The site on bacteriophage lambda head decoration protein D posed a problem of mixed chemistry. Nonpolar side chains from a helix, a strand and nearby loops lay alongside arginines, so a binder had to cover a greasy surface while accommodating charged neighbors. The binder here was a 123-residue nanobody (VHH).

Target sequence: MPVLYETRRAGDFVLSEANGNLSRESIVIDSGVHLPGTVLGKVTATGKFVALAPAATDGSQTAAAVLRARADATDGDVNAVGYVRLAEVRADLLVWPAGIADEDKTEALQALAGAFLVAR

Starting nanobody: QVQLQESGGGLVQPGGSLRLSCAASGDGFTIIGMGWYRQAPGHQRELVAVKPSSDSAIYTESVKGRFTISRDNARKMVYLQMNSLKPEDTAVYYCNALVLVREGSSSSYDFYWGQGTQVTVSS

Backbone model:
Amino acid sequence: MPVLYETRRAGDFVLSEANGNLSRESIVIDSGVHLPGTVLGKVTATGKFVALAPAATDGSQTAAAVLRARADATDGDVNAVGYVRLAEVRADLLVWPAGIADEDKTEALQALAGAFLVAR
Amino acid sequence: QVQLQESGGGLVQPGGSLRLSCAASGDGFTIIGMGWYRQAPGHQRELVAVKPSSDSAIYTESVKGRFTISRDNARKMVYLQMNSLKPEDTAVYYCNALVLVREGSSSSYDFYWGQGTQVTVSS
Repeated sequence: MPVLYETRRAGDFVLSEANGNLSRESIVIDSGVHLPGTVLGKVTATGKFVALAPAATDGSQTAAAVLRARADATDGDVNAVGYVRLAEVRADLLVWPAGIADEDKTEALQALAGAFLVAR
Repeated sequence: QVQLQESGGGLVQPGGSLRLSCAASGDGFTIIGMGWYRQAPGHQRELVAVKPSSDSAIYTESVKGRFTISRDNARKMVYLQMNSLKPEDTAVYYCNALVLVREGSSSSYDFYWGQGTQVTVSS
């Protein structure tokens, strides 16, 4: 079944970003397989990123980055690039945890907007 | 509607200083952050400095240590103190604001721009 081979490319959600490296950071992904556009939270104790987890209390409940390229951390941490500030992104290309409530999406988008990362 | 008005640009010798000001006016919005961008002829507009309401100021590398952004939230003002100016700083400087605009039961985040103020650093 060849249906799912080219749905997402690195940075396909980016409408604009600031000059130089102001919008992007090197990040470490702690677990899971993630598509470009995945909204990430940062675990405070480790400084590592995971999929946004609205019910968590470890820091990952607060949106902190949007993943640039597919990352596979199934067998251990991987280095990746995240948009953390000063960017405009397509709202329809962001990837959310399954079943996320609308209120949690709104809160996540507010957190990103506080760093001038705005979904359109 | 949100309106932004810059002032304080001008001609200054290398090594000199200028202070840019920008006032936000209008109703029905909450300022998320304000900042300054600049554009020289033939170049893309670039970030100089931004001050989000809830976070530290961000500066482009070429101005760190020389420029300082500050805000007066009560007066809806943002300032850019520019010291040790160089010819490379010559540009039109634009005030920028990210605002939360509420319309009925919905809201949106919008960027607003001023008209720009010219800064020229020349002997």

All structures and outcomes described here were computed, and none was measured experimentally. Numbering runs sequentially along each chain and follows no antibody scheme. Residues belong to the nanobody unless marked as the target's. Each candidate was made from, and compared with, the best design so far, called the parent.

## Candidate 1

I58H and L98V changed two aliphatic residues: I58 in CDR2 rested on target L86, and L98 in CDR3 on target F116 and V118. Their predicted effect was to reduce binding greatly, and the parent stayed. No reliable bound structure emerged. Making one contact more polar and shortening the other may have loosened the nonpolar fit.

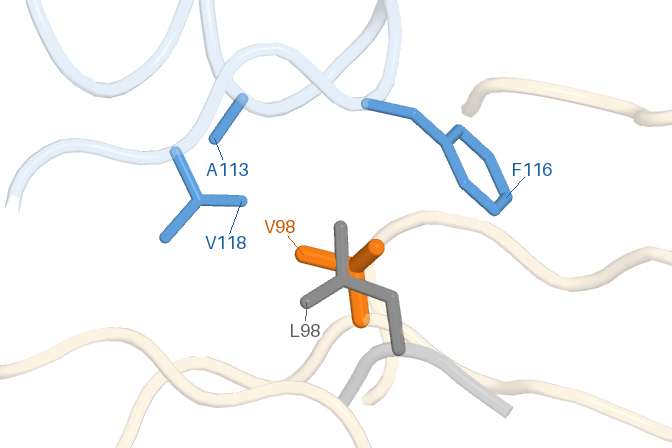
L98V near target A113, F116 and V118, with the old side chain gray, the new one orange and target residues blue. Dashes in these pictures mark polar contacts in a single prediction; some don't hold up in repeat predictions, and the text doesn't count them.

## Candidate 2

This candidate combined I32R, S54A, I58T and F111I. I32 in CDR1 grazed target A113, G114 and F116, while S54 had no stable contact. I58 met target L86, and F111 in CDR3 lay against target E88, F116 and V118. In predicted binding, the set was a large step backward and was dropped. Its placement was uncertain. A charge beside nonpolar residues, or smaller side chains at two contacts, could have been responsible.

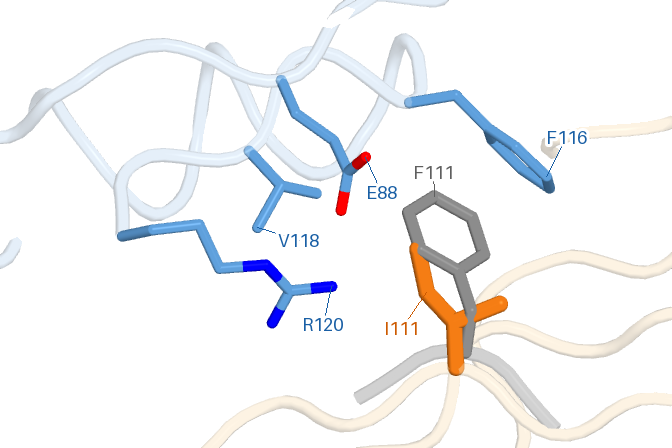
F111I laid onto the parent's pose, with target E88, F116, V118 and R120.

## Candidate 3

Y59H came with three CDR3 mutations, L98Y, Y109L and D110E. Y59 brushed target L22, and L98 covered target F116 and V118. Y109 lay against target Q110, A113 and V118 and made a backbone hydrogen bond to target R120, which also formed a salt bridge with D110. The prediction placed this candidate far below the parent, with no dependable pose. Crowding at position 98 or loss of the ring at 109 were plausible causes, though neither was isolated.

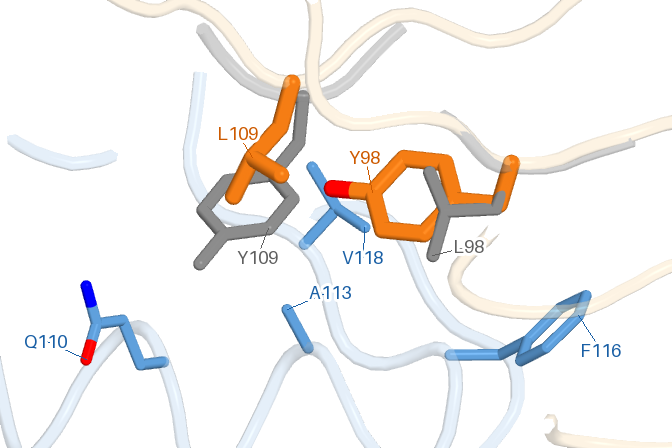
Y109L and L98Y superimposed on the parent's pose, beside target Q110, A113, F116 and V118.

## Candidate 4

S56T, A57S and V101R altered residues without steady contacts, while F111H altered the ring lying on target E88, F116 and V118. The set was predicted to be roughly neutral, and the parent was retained. The first three positions remained free, and H111 kept its packing against target F116 alone. The phenylalanine's broader coverage therefore seemed dispensable.

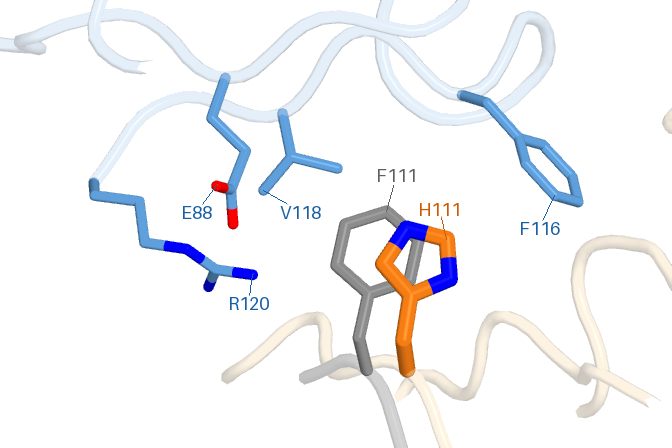
F111H with target E88, F116, V118 and R120.

## Candidate 5

S56F and A57T, at CDR2 positions with no stable partner, joined D110E and F111H. D110 had paired with target R120, and F111 had touched target E88, F116 and V118. Predicted binding after these mutations was sharply reduced, and the set was discarded. The complex could not be modelled with confidence, so contacts offered no explanation. F111H had just been tolerated, which pointed to the other mutations or to the combination.

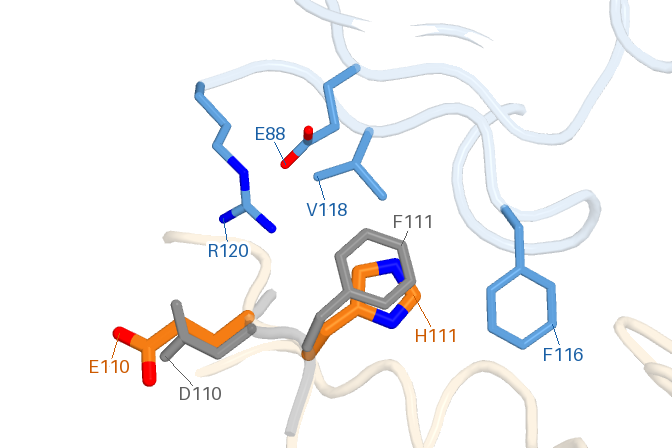
F111H and D110E near target E88, F116, V118 and R120.

## Candidate 6

I32S and G33A in CDR1 accompanied A57S and V101R. I32 had skimmed target A113, G114 and F116, G33 had skimmed target F116, and the other two had no lasting contact. The mutations greatly weakened modelled binding and were not kept. No convincing pose was found. Serine may have removed useful nonpolar surface, or alanine may have crowded a space suited to glycine.

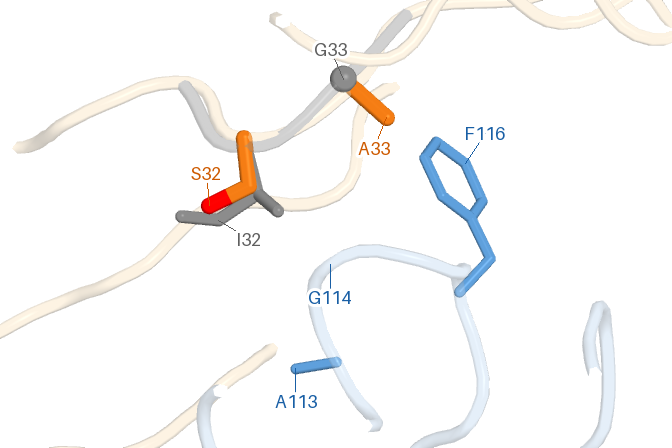
G33A and I32S laid onto the parent's pose, near target A113, G114 and F116.

## Candidate 7

A57S and V101R were tried on their own, at positions that did not engage the target. They did essentially nothing to predicted binding, and the parent stood. Neither new side chain found a steady partner. By inference, the loss in candidate 6 involved I32S, G33A or both, although those positions touched the target only lightly.

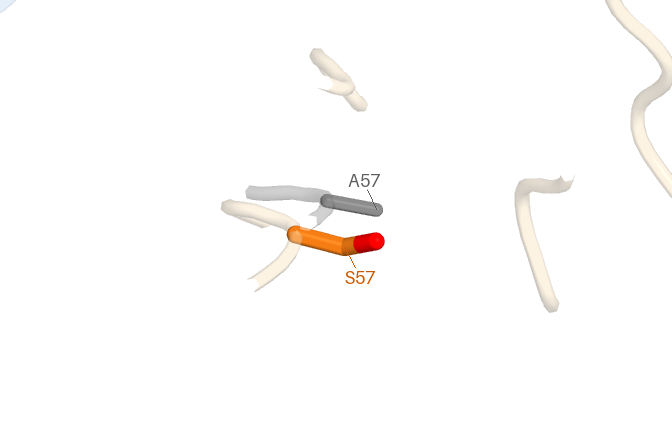
A57S, with no target residue close enough to be drawn.

## Candidate 8

G33P replaced the glycine at the edge of target F116, and D110T replaced the aspartate paired with target R120. For predicted binding, this was a major setback relative to the parent, and the bound arrangement was unresolved. Proline restricts the backbone and threonine cannot form a salt bridge, so either mutation could have done the damage.

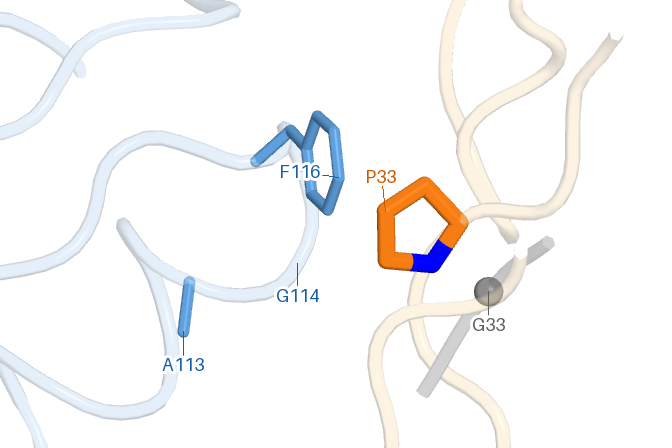
G33P beside target A113, G114 and F116.

## Candidate 9

P52G and F111H changed two residues that pressed on target F116, with F111 also reaching target E88 and V118. The prediction put this candidate above the parent, and it became the new parent.

G52 only grazed target G114 and F116, and H111 only grazed target F116 and R120. Elsewhere, S53 gained a backbone-to-backbone hydrogen bond with target G114, and I32 settled against target A113. In the framework, E46 lost its contact with target N19, and L47 lost both its backbone hydrogen bond to that residue and its packing on target L22. A more flexible CDR2 may have let the backbone approach the target helix, but the two mutations were not separated.

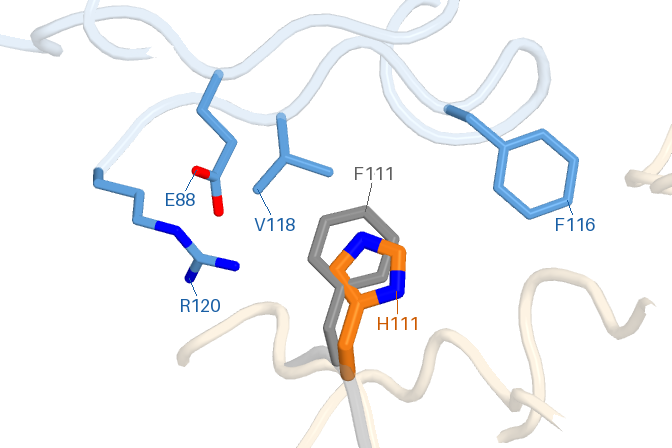
F111H alongside target E88, F116, V118 and R120.

## Candidate 10

V50I and Y109W enlarged two contact residues. V50 in CDR2 sat on target F116, while Y109 covered target A113 and V118 and kept its backbone hydrogen bond to target R120. The candidate was predicted to be a much worse binder and was set aside. It had no trustworthy pose. One or both positions may have lacked room for extra bulk.

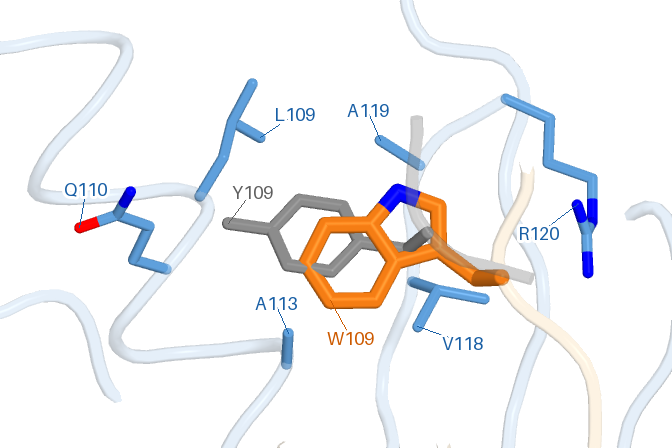
Y109W of the nanobody among target L109, Q110, A113, V118, A119 and R120.

## Candidate 11

I58Y and Y59V changed neighbors in CDR2. I58 now leaned on target R85 and L86, and Y59 lightly touched target L22. Expected binding fell steeply after the change, leaving the parent in place. The nanobody could not be positioned reliably. Histidine, threonine and tyrosine at position 58 had all appeared in losing candidates, suggesting a preference for isoleucine, though each came with other mutations.

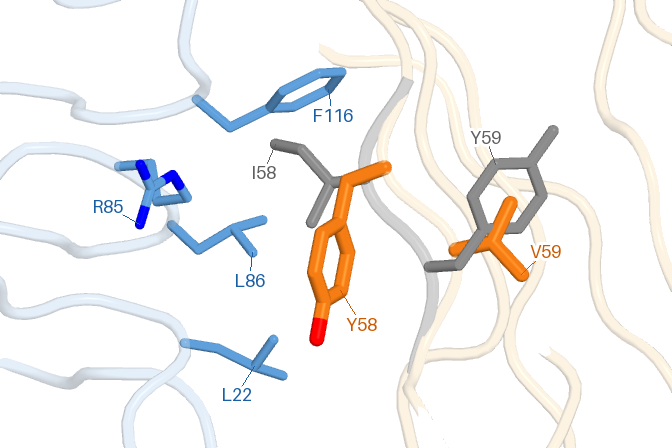
I58Y and Y59V overlaid on the parent's pose, with target L22, R85, L86 and F116.

## Candidate 12

I31V, S53A, S54G and S56F were made together. I31 and S56 had no steady contacts, S53 held the backbone hydrogen bond with target G114, and S54 brushed the same glycine. The mutations strengthened predicted binding, and all four were carried forward.

F56 lay against target R85, A115 and F116. A53 kept the hydrogen bond and added packing on target G114, while L98 gained contact with target A113. V31 and G54 had no stable partners. The new ring offered a plausible explanation, since phenylalanine can cover both nonpolar residues and the flat face of an arginine, but its share was not isolated. S56F had also been in candidate 5, so any benefit apparently depended on its surroundings.

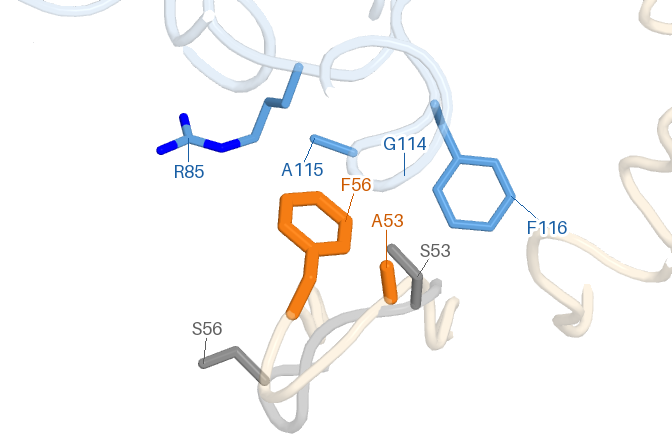
S56F and S53A with target R85, G114, A115 and F116.

## Candidate 13

This candidate carried V50K, K51V, I58Y and Y109F. V50 rested on target F116, which K51 just reached, and I58 met target R85 and L86. Y109 contacted target A113 and V118, with a backbone hydrogen bond to target R120. The computed effect was a severe reduction in binding, so the parent remained. No clear pose emerged. Burying a lysine against target F116 would probably be costly, although the other mutations could also have contributed.

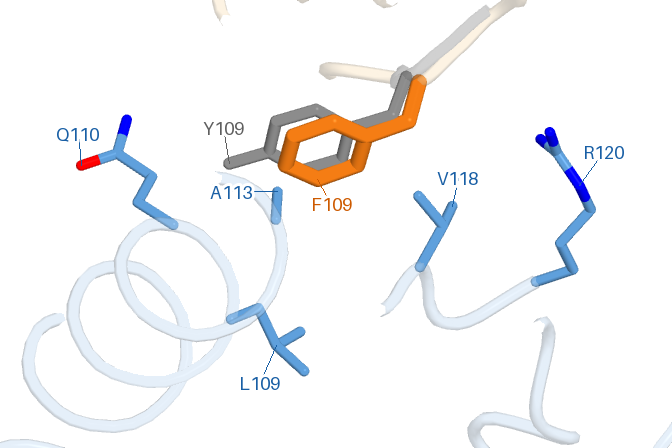
Y109F of the nanobody laid onto the parent's pose, near target L109, Q110, A113, V118 and R120.

## Candidate 14

G33T, V50I, K51V and F56H all changed residues around target F116. G33 and K51 touched it lightly, V50 and F56 more fully, and F56 also met target R85 and A115. In modelled binding, the set was a long step back and was rejected. Its binding geometry was uncertain. Added bulk at 33 and 50, or a more polar ring at 56, may have disturbed the fit around the target phenylalanine.

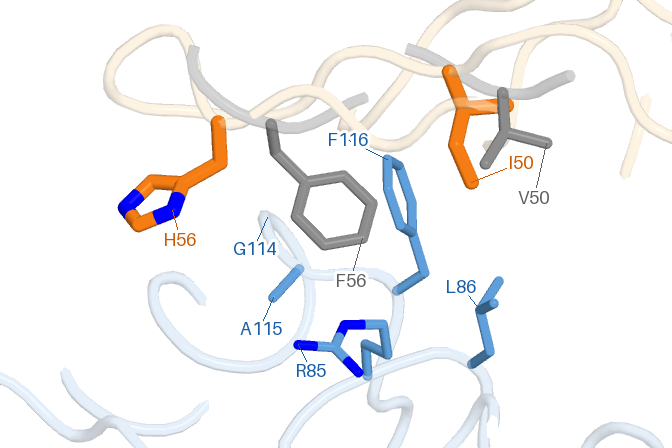
F56H and V50I near target R85, L86, G114, A115 and F116.

## Candidate 15

A57T, V101L and E103S changed residues with no steady contact, and D110E lengthened an aspartate that by now scarcely reached target R120. The prediction ranked this candidate above the parent, which it replaced.

E110 formed a salt bridge with target R120, while T57, L101 and S103 stayed unengaged. Glutamate's extra methylene probably supplied the missing reach, though indirect effects of the other mutations could not be excluded. D110E had appeared in losing candidates 3 and 5, whose parent already made this bridge with aspartate and perhaps had nothing to gain from the length.

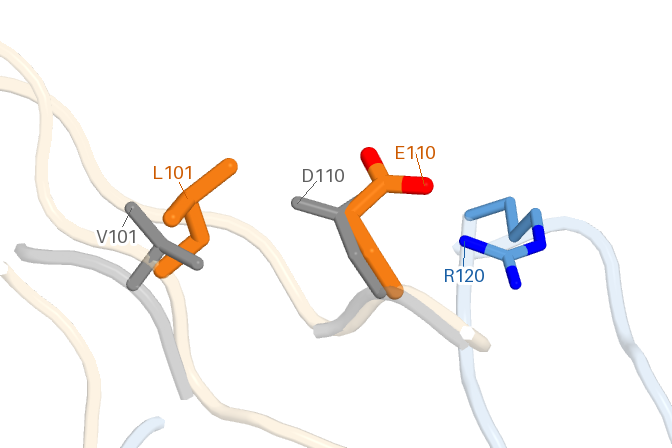
D110E and V101L with target R120.

## Candidate 16

A53G, F56W, Y109N and E110N altered both CDR2 and CDR3. A53 had hydrogen-bonded to and rested on target G114, and F56 had covered target R85, A115 and F116. Y109 had contacted target A113, V118 and R120, and E110 had paired with that arginine. The mutations weakened predicted binding by a wide margin and were not adopted.

The nanobody took a different pose. G53 grazed target A18 and L22, while W56 hydrogen-bonded to target S16 and lay on target E17, A18, L86 and A87. N109 hydrogen-bonded to target R85 and the backbone of target V84, and touched target A115. N110 had no steady partner. These new contacts apparently could not replace the earlier packing and salt bridge.

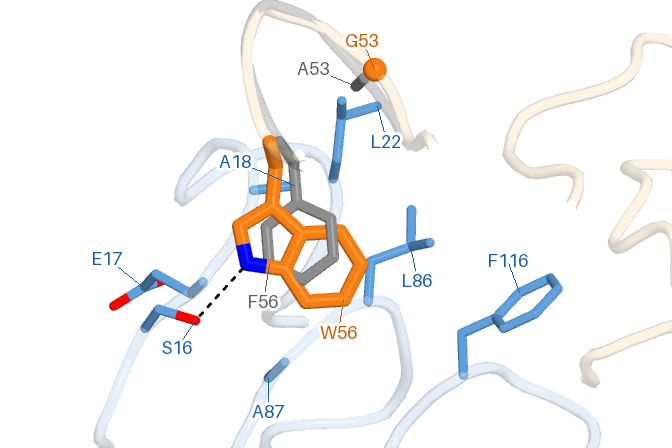
F56W and A53G, with the parent laid onto the new pose, near target S16, E17, A18, L22, L86, A87 and F116.

## The resulting design

Candidate 15 was the overall best and was predicted to bind far better than the starting nanobody. It accumulated P52G and F111H, then I31V, S53A, S54G and S56F, and then A57T, V101L, E103S and D110E.

Final sequence: QVQLQESGGGLVQPGGSLRLSCAASGDGFTVIGMGWYRQAPGHQRELVAVKGAGDFTIYTESVKGRFTISRDNARKMVYLQMNSLKPEDTAVYYCNALVLLRSGSSSSYEHYWGQGTQVTVSS

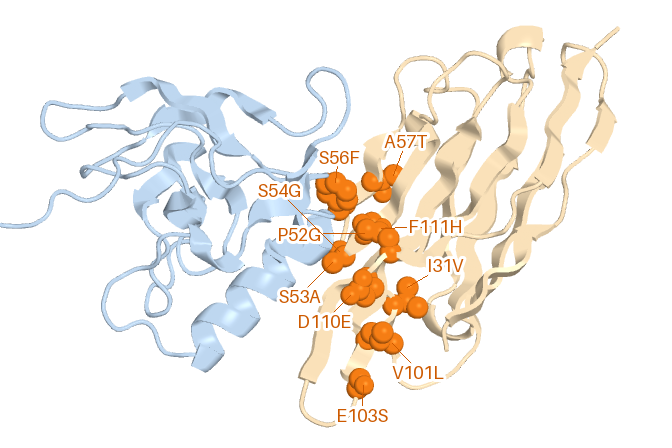
The whole final complex, with the target pale blue, the nanobody pale orange and side chains that differ from the start as orange spheres.

## What the predictions favored

The final interface, modelled with confidence, centered on nonpolar coverage of target F116 by V50, F56 and L98. The predictions favored aliphatic side chains at 50 and 98 and a phenyl ring at 56. Around them, I58 covered target R85 and L86, L47 met target L86, and I32 met target A113. Tyrosine at 109 spanned target A113 and V118 and made a backbone hydrogen bond to target R120. Small residues at 52 and 53 accompanied a backbone hydrogen bond to target G114, and position 110 favored an acid long enough to reach target R120.

Context mattered: every mutation of the poorly ranked candidate 5 ended up in the final design, possibly helped by the reshaped CDR2. Positions 57 and 101 tolerated several side chains, and 111 accepted histidine. With the caution that mutations came in groups, the predictions favored avoiding anything larger than glycine at 33, polar or charged replacements at 32, 50 and 58, extra bulk at 50, and any substitution of L98 or Y109.